The target is a CBS domain-containing protein from Actinomycetes, possibly a single domain of it.

Target sequence: MTTCPGRSTGSPATSPLRAPPPTPPTIGRRLRHDVATVGPQEPIARARARMASSGYRVALVITADDVLLGRLRADIFDGDPDSAAAAVDLDRPVAEVMEPGPSTLRPHETTATVRARLQDRGLTYALVTDPDGRLLGTVHRGDL

Starting nanobody (VHH): EVQLVESGGGLVQAGGSLRLSCVASGITISSYANAWYRQPPGNERDWVATIVLGSTYYADSVKGRFTVSRDNAKNTLYLQMNSLEPEDTATYYCWDFRGKIWGQGTLVTVSS

Predicted complex (target, then binder):
């Protein structure tokens, strides 16, 4: 005799409690954590090395307590003096050349809302923080 | 309306001191992070100092001479500048990371 475990119990008569409405999916469950990070006092050379190791063309500038301060894009290494005013001196601190105060999202925003926003703005990713501005991760349009 | 207003700049002799203030209105300065930047005449913006959640960070060129602080009751960011050098001559700007706004700047001129 073969015993099949395909037992189903989902009958309406056996569900006395109403299930709560489903929670819309949120970006907080779709975060990546592999984008390079660097402290504000660290030299630009360190950010360059971490971007190379990560495979991303961006590094996020965070404090020791993970508070997001800025974003550094690898474009500063491409030799464009107008976009990389500090790139010549790789010993300068990243806080001096970073894009300060980048826009962020909160983790409870729905994937549908964020996907539409990224598409409308032609963006491939967004930065996600808690209410105190601590970096929680990044969300990428391909994951939504 | 959201505004940051710097003050306290002026002409000072090398070796002297100044205290800059940045008063915020329309935002709460203590809610996140704040920074001081400076722009020397004819040059790009330099980072000076950042304060966040009670921690402070300084550019090497000012470490030990400058102190950033906040007074939450007065909604004011401060920069105490000691042992000033001619290389500190610049327009000093405050920045609020939550409001994503700059102040209008205050000029500091250090004469030799």
């Amino acid at each position: 005799m073969t015993t099949c475990p395909g037992r189903s119990t989902g009958s309406p008569a056996t569900s006395p409690l109403r299930a709560p409405p489903p929670t819309p999916p949120t970006i907080g469950r779709r975060l990546r954590h592999d984008v390079a990070t660097v402290g504000p006092q660290e030299p630009i050379a360190r950010a360059r090395a971490r971007m190379a190791s990560s495979g991303y063309r961006v590094a996020l500038v965070i404090t020791a307590d993970d508070v997001l301060l800025g974003r550094l894009r690898a474009d500063i290494f491409d030799g464009d003096p107008d976009s990389a005013a500090a790139a010549v001196d790789l010993d300068r601190p990243v806080a001096e050349v970073m894009e300060p105060g980048p826009s962020t999202l909160r983790p409870h925003e729905t994937t549908a809302t964020v996907r539409a926003r990224l598409q409308d703005r032609g963006l491939t990713y967004a930065l996600v923080t808690d209410p105190d501005g601590r970096l929680l991760g990044t969300v990428h349009r391909g994951d939504l | 309306e959201v505004q940051l207003v710097e003050s306290g700049g002026g002409l000072v002799q090398a070796g002297g001191s100044l205290r800059l203030s940045c008063v915020a209105s329309g935002i709460t300065i203590s809610s996140y992070a704040n920074a001081w930047y400076r722009q020397p005449p004819g040059n790009e913006r330099d980072w000076v100092a950042t304060i966040v959640l009670g921690s402070t960070y300084y550019a090497d060129s000012v470490k030990g001479r400058f102190t950033v602080s906040r007074d939450n009751a007065k909604n004011t960011l401060y920069l105490q500048m000691n042992s000033l050098e001619p290389e500190d001559t610049a327009t000093y700007y405050c920045w609020d990371f939550r409001g994503k706004i700059w102040g209008q700047g205050t000029l500091v001129t250090v004469s030799s």

The site lay mostly in target loops, around Pro40–Gln41, Thr63–Val67, Pro93, Met98–Ser103 and Asp132–Arg134, with Leu69 on a strand and Ala95 and Glu96 in a helix. Numbering is sequential along each chain, not by an antibody scheme. No experiment stands behind these structures or binding outcomes; all are predictions.

## Design 1: Ser55Leu/Tyr57His/Phe97Pro

These mutations altered CDR2 and CDR3 of the starting nanobody, which could not be placed reliably on the target. Under them, predicted binding was worse. The variant had no dependable pose either, so contacts offered no explanation.

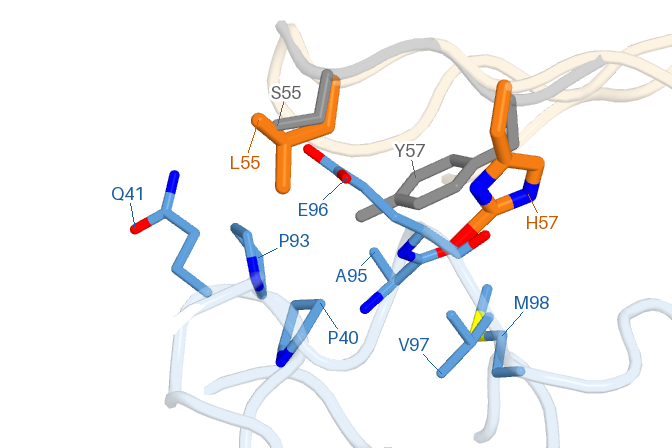
Tyr57His and Ser55Leu near target Pro40, Gln41 and Glu96, with the old binder laid onto the new pose (old side chains gray, new orange, target blue). In every panel, a dashed line is a polar contact in that particular model; the discussion ignores those that don't recur across predictions.

## Design 2: Tyr32Gln/Val52Leu/Tyr57Phe

This design removed a CDR1 ring and, in CDR2, lengthened a valine and dropped a hydroxyl, all at positions with unknown contacts. The binder bearing it was predicted to stick worse than the running best, still the start. Its placement remained uncertain, as did the cause.

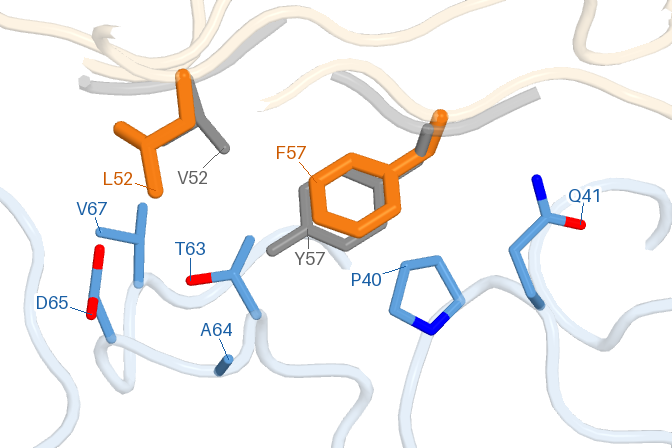
Tyr57Phe and Val52Leu near target Pro40, Gln41, Thr63 and Val67.

## Design 3: Leu53Gln/Arg98Gln

Glutamine replaced a hydrophobic CDR2 residue and a charged CDR3 residue, neither with known contacts. Afterwards, the binder was predicted to hold on more tightly, and it became the running best.

A pose emerged in which Gln53 grazed target Asp65 and Arg134, while Gln98 had no consistent partner. Glutamine may have suited that charged patch better than leucine, but the two mutations were not separated.

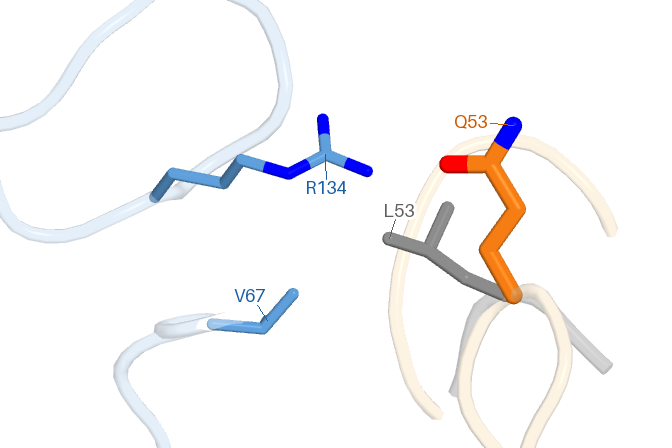
Leu53Gln beside target Val67 and Arg134.

## Design 4: Tyr57Pro/Phe97Ser

Tyr57 in CDR2 had rested against target Pro40, Gln41 and Thr63, and Phe97 in CDR3 against Leu69 and Met98. Under these mutations, computed binding was far worse. No reliable pose survived, plausibly because two aromatic contacts went at once; proline may also have strained the backbone.

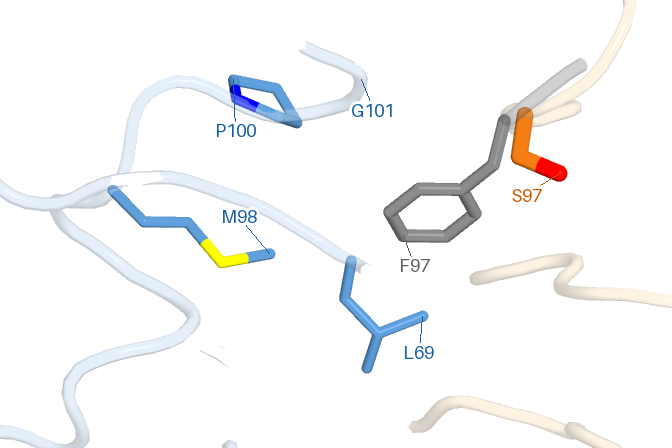
Phe97Ser laid onto the earlier pose, near target Leu69, Met98 and Pro100.

## Design 5: Tyr32His/Tyr57Ala

Tyr32 in CDR1 had lain against target Val67, Asp132 and Gly133, hydrogen-bonding to the backbone of Leu68 and Gly133. Tyr57 had covered the Pro40 patch. The binder bearing both mutations was predicted to stick far worse than the running best. It could not be placed reliably, and either lost tyrosine could have been responsible.

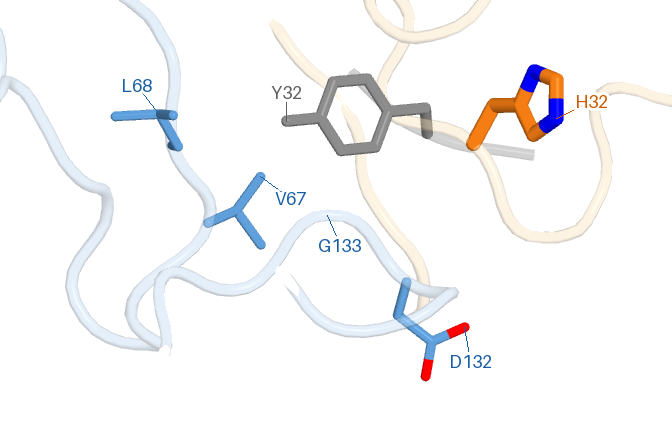
Tyr32His beside target Val67, Leu68, Asp132 and Gly133.

## Design 6: Tyr58Phe/Lys100Asp

The backbone of Tyr58 in CDR2 had hydrogen-bonded to target Gln41, and Lys100 in CDR3 to Ser103 and the Gly101 backbone. After these mutations, the modelled hold was far looser. The pose became uncertain. Phenylalanine can keep a backbone bond, so the likelier cause was the short, acidic aspartate, which cannot donate hydrogen bonds as lysine does.

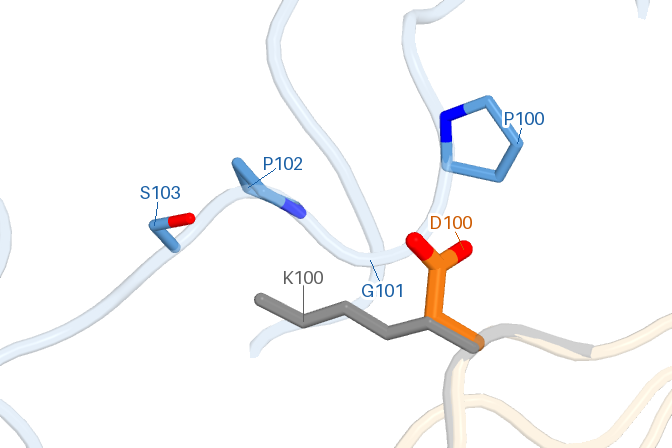
Lys100Asp laid onto the earlier pose, near target Gly101 and Ser103.

## Design 7: Thr28Ser/Val52Ala/Gly54Ser

Val52 in CDR2 had sat against target Thr63 and Val67; binder Thr28 and Gly54 had no lasting contacts. Under these mutations, predicted binding was far better, and all three were carried forward.

Ser54 hydrogen-bonded to target Asp65, Ala52 only brushed Thr63, and Ser28 stayed unengaged. The new bond may have driven the gain, perhaps helped by less bulk at position 52, though neither was tested alone.

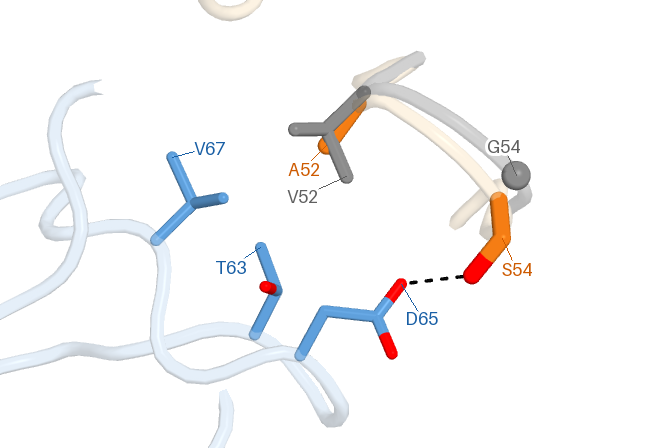
Val52Ala and Gly54Ser beside target Thr63, Asp65 and Val67.

## Design 8: Ser31Lys/Thr50Tyr/Ser55Leu

Thr50 in CDR2 had packed against target Leu69, while Ser31 and Ser55 skimmed target Asp132 and Thr63, respectively. The binder bearing the larger residues was expected to stick far worse than the running best. It lacked a credible pose. Tyrosine may have crowded Leu69, although the other mutations could have contributed.

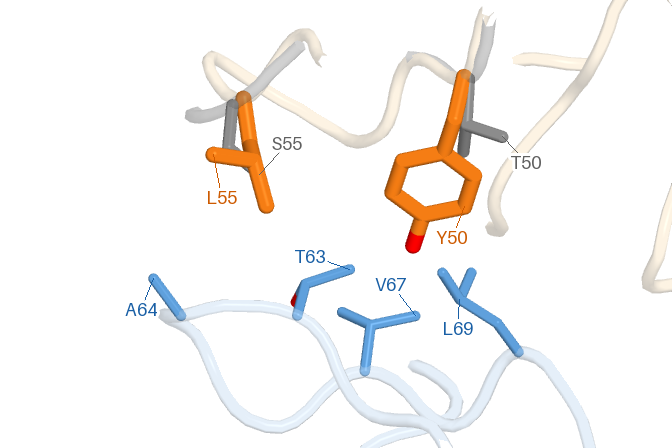
Thr50Tyr and Ser55Leu laid onto the earlier pose, near target Thr63, Val67 and Leu69.

## Design 9: Ser31Gln/Tyr32Val/Tyr57His

Ser31 had grazed target Asp132, and Tyr32 had covered Asp132 and Gly133. Tyr57 had combined its usual packing with a hydrogen bond to the target's Ala64 backbone. After these mutations, the binder was predicted to hold on far more loosely.

Gln31 still grazed Asp132, and Val32 kept only Gly133. His57 retained Pro40 and Thr63 but lost Gln41 and Ala64, and binder Tyr58 lost its bond to Gln41. New contacts from binder Trp47 and Ser54 apparently could not make up for the tyrosines' reach.

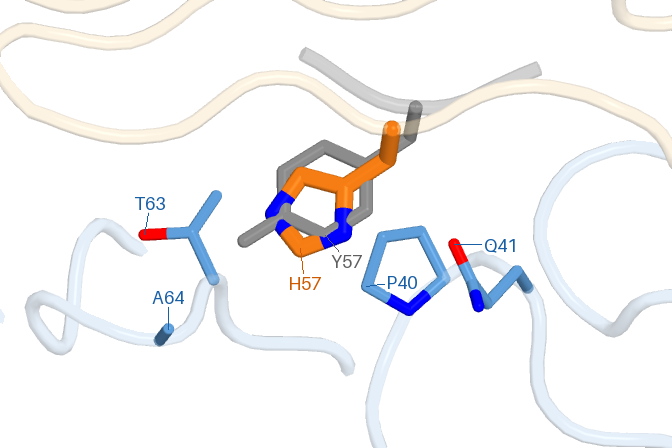
Tyr57His beside target Pro40, Gln41, Thr63 and Ala64.

## Design 10: Ser31Tyr/Thr56His/Phe97Val

Phe97 had spanned target Leu69, Met98 and Pro100, whereas Ser31 and Thr56 lightly touched target Asp132 and Gln41. Under these mutations, computed binding was far worse.

Val97 reached only Leu69, Tyr31 added nothing, His56 disengaged, and binder Tyr32 lost target Gly133. Poorer coverage of the hydrophobic patch was the likeliest cause.

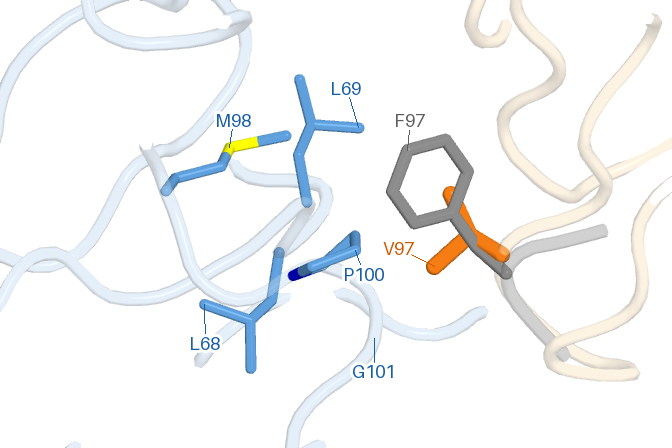
Phe97Val beside target Leu69, Met98 and Pro100.

## Design 11: Phe97Leu

Only the ring over target Leu69, Met98 and Pro100 was replaced. The binder bearing leucine was predicted to stick far worse than the running best. It had no trustworthy pose, suggesting that this patch needed a broad, flat ring as well as hydrophobicity.

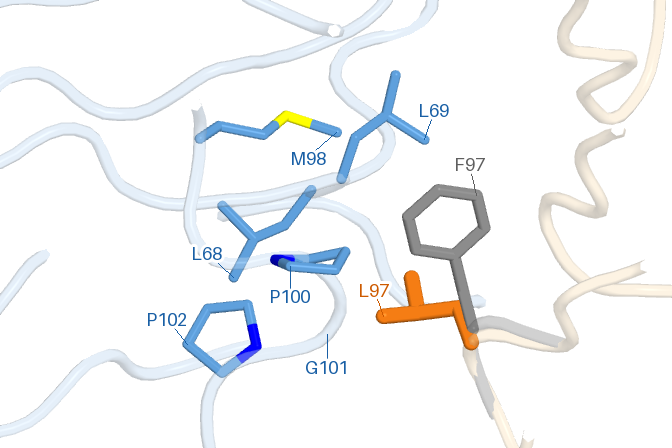
Phe97Leu laid onto the earlier pose, near target Leu69, Met98 and Pro100.

## Design 12: Gln53Arg

Gln53 in CDR2 had made glancing contact with target Asp65, Val67, Asp132 and Arg134. After the mutation, the modelled hold was tighter, and this became the running best.

Arg53 packed against Val67, Asp132 and Arg134, and its salt bridge to Asp132 probably outweighed repulsion from Arg134. In the framework, Glu44 gained a salt bridge to target Arg92, and Trp47 engaged target Pro40 and Glu96. Binder Tyr58 lost its bond to Gln41.

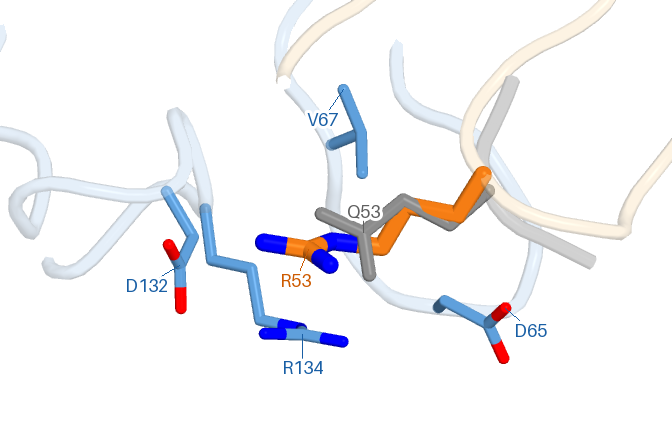
Gln53Arg among target Asp65, Val67, Asp132 and Arg134.

## Design 13: Tyr32Lys/Asn34Leu/Phe97Tyr

In CDR1, Tyr32 had rested on target Asp132 and Gly133, and Asn34 had no stable partner. Phe97 had covered the Leu69 patch. Under these mutations, predicted binding was better, and all three were kept.

Tyr97 preserved the packing against Leu69, Met98 and Pro100, while Lys32 and Leu34 made no lasting contact. Binder Tyr37 traded a bond to target Ala95 for packing against Pro100, Asp60 met target Pro93, and Tyr58 regained Gln41. The Glu44 salt bridge went, as did a close approach of like charges between binder Asp46 and target Glu96. The gain may have come from this resettling and could not be assigned to one mutation.

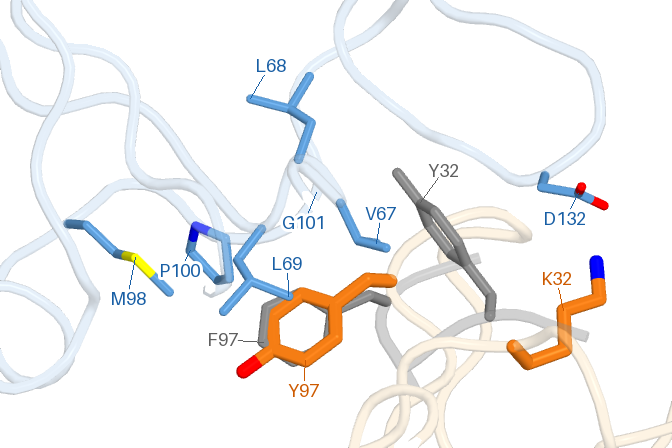
Phe97Tyr and Tyr32Lys near target Leu69, Met98, Pro100 and Asp132.

## Design 14: Thr50Val/Ala52His/Lys100Ser

Thr50 had contacted target Leu69, Ala52 target Thr63, and Lys100 target Gly101 and Ser103. After these mutations, the binder was expected to hold on far more loosely.

Val50 kept Leu69, and His52 hydrogen-bonded to Thr63 and reached Asp65 and Val67. However, Ser100 lost the Ser103 bond and merely brushed Gly101, while binder Trp95 left target Pro100. The CDR3 losses may have outweighed the added CDR2 contacts.

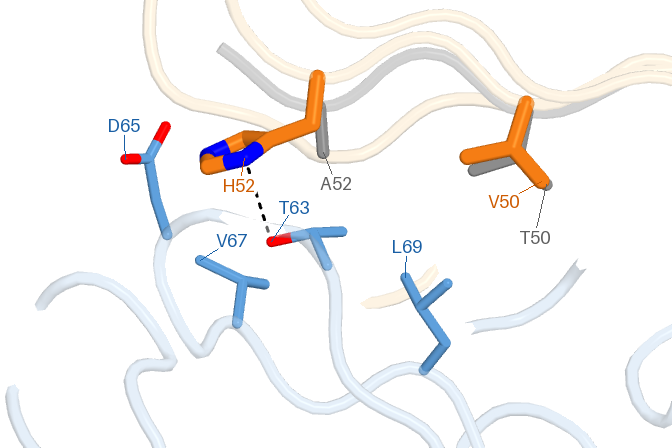
Ala52His and Thr50Val beside target Thr63, Asp65, Val67 and Leu69.

## Design 15: Ser55Gly/Tyr57Lys

Ser55 had skimmed target Ala64 and Asp65, while Tyr57 covered the Pro40 patch and bonded to Ala64. Under these mutations, computed binding was far worse. No dependable pose remained. Lysine was probably a poor substitute for the ring, and glycine may have loosened CDR2.

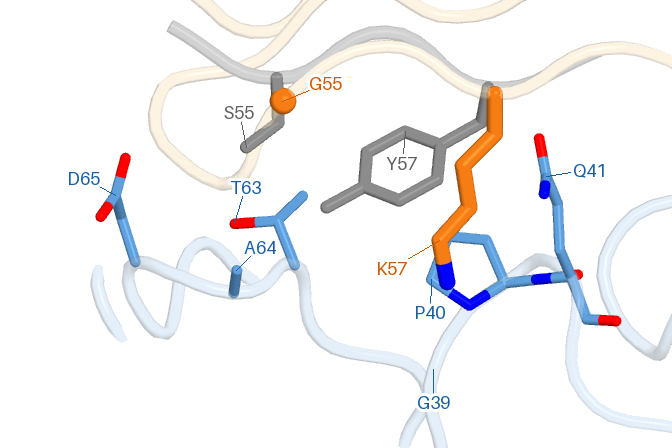
Tyr57Lys and Ser55Gly laid onto the earlier pose, near target Pro40, Gln41, Thr63 and Ala64.

## Design 16: Trp95Glu/Gln98Leu/Lys100Asn

In CDR3, Trp95 had lain against target Pro100, Gln98 against Gly133, and Lys100 against Gly101 while bonding to Ser103. The binder bearing these mutations was predicted to stick far worse than the running best. Its placement became uncertain, plausibly because it lost both ring packing and lysine's reach along one target loop.

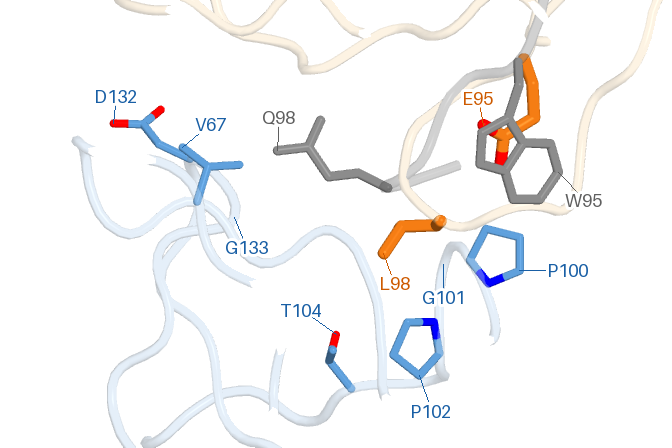
Gln98Leu and Trp95Glu laid onto the earlier pose, near target Pro100, Gly101 and Gly133.

## Design 17: Ser31Pro/Arg53Gln/Thr56Ile

Arg53 had leaned on target Asp65 and formed a salt bridge to Asp132, close to Arg134. Ser31 and Thr56 had grazed target Asp132 and Gln41. After these mutations, the binder was predicted to hold on about as tightly as the running best, which was retained.

Gln53 packed against target Val67 and hydrogen-bonded to Arg134, while Pro31 and Ile56 had no steady partners. Binder Ala52 gained Val67 and Ser54 bonded to Asp65, though Asp60 lost target Pro93. The new contacts may have offset the missing salt bridge.

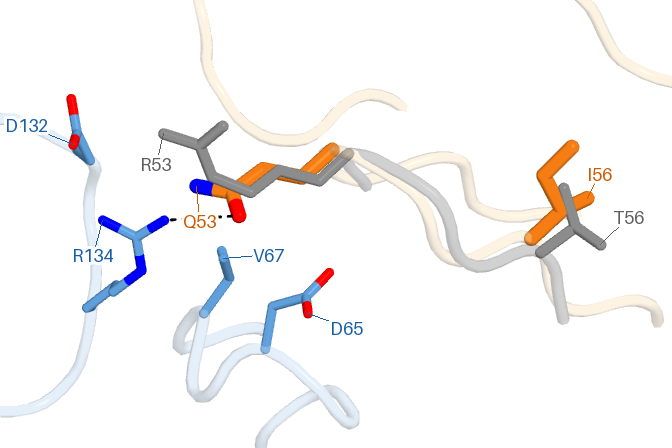
Arg53Gln and Thr56Ile with target Asp65, Val67, Asp132 and Arg134.

## Design 18: Trp95Ser

This mutation removed only the CDR3 indole resting on target Pro100. Under it, predicted binding was far worse. The binder could no longer be placed reliably, consistent with an important ring-on-proline contact, although tryptophan may also have supported the loop's shape.

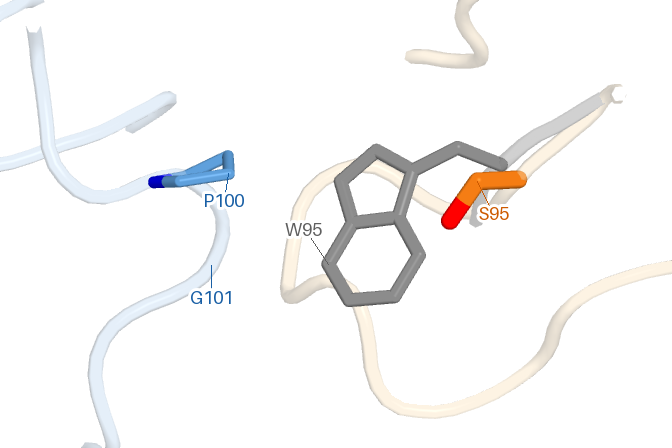
Trp95Ser laid onto the earlier pose, near target Pro100 and Gly101.

## The best design and what the predictions favored

Design 13 was the best overall, with far better predicted binding than the start. It carried Thr28Ser/Tyr32Lys/Asn34Leu/Val52Ala/Leu53Arg/Gly54Ser/Phe97Tyr/Arg98Gln.

Final sequence: EVQLVESGGGLVQAGGSLRLSCVASGISISSKALAWYRQPPGNERDWVATIARSSTYYADSVKGRFTVSRDNAKNTLYLQMNSLEPEDTATYYCWDYQGKIWGQGTLVTVSS

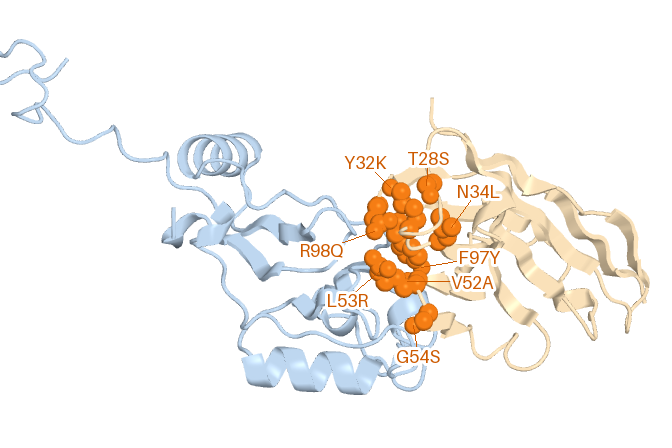
The whole final complex, with the target pale blue, the binder pale orange and side chains that differ from the start as orange spheres.

The predictions favored aromatic rings on the target's nonpolar patches. Single mutations gave the firmest support to Trp95 on target Pro100 and a ring at position 97, phenylalanine or tyrosine, across target Leu69, Met98 and Pro100. Tyr57 on target Pro40, Gln41 and Thr63, and Lys100 reaching target Gly101 and Ser103, also appeared important: every design replacing either fared worse, though always with other mutations present. Framework Tyr37, Trp47 and Asp60 extended the interface.

Near target Asp65 and Asp132, the predictions favored a polar CDR2 tip, with small Ala52, hydrogen-bonding Ser54 and Arg53, although glutamine at 53 did as well in one combination. Tyr32 was replaceable in one setting. The predictions argued against smaller, nonaromatic residues at binder positions 95 and 97 and, more tentatively, against replacing Tyr57, shortening Lys100 or adding bulk at positions 50 and 52.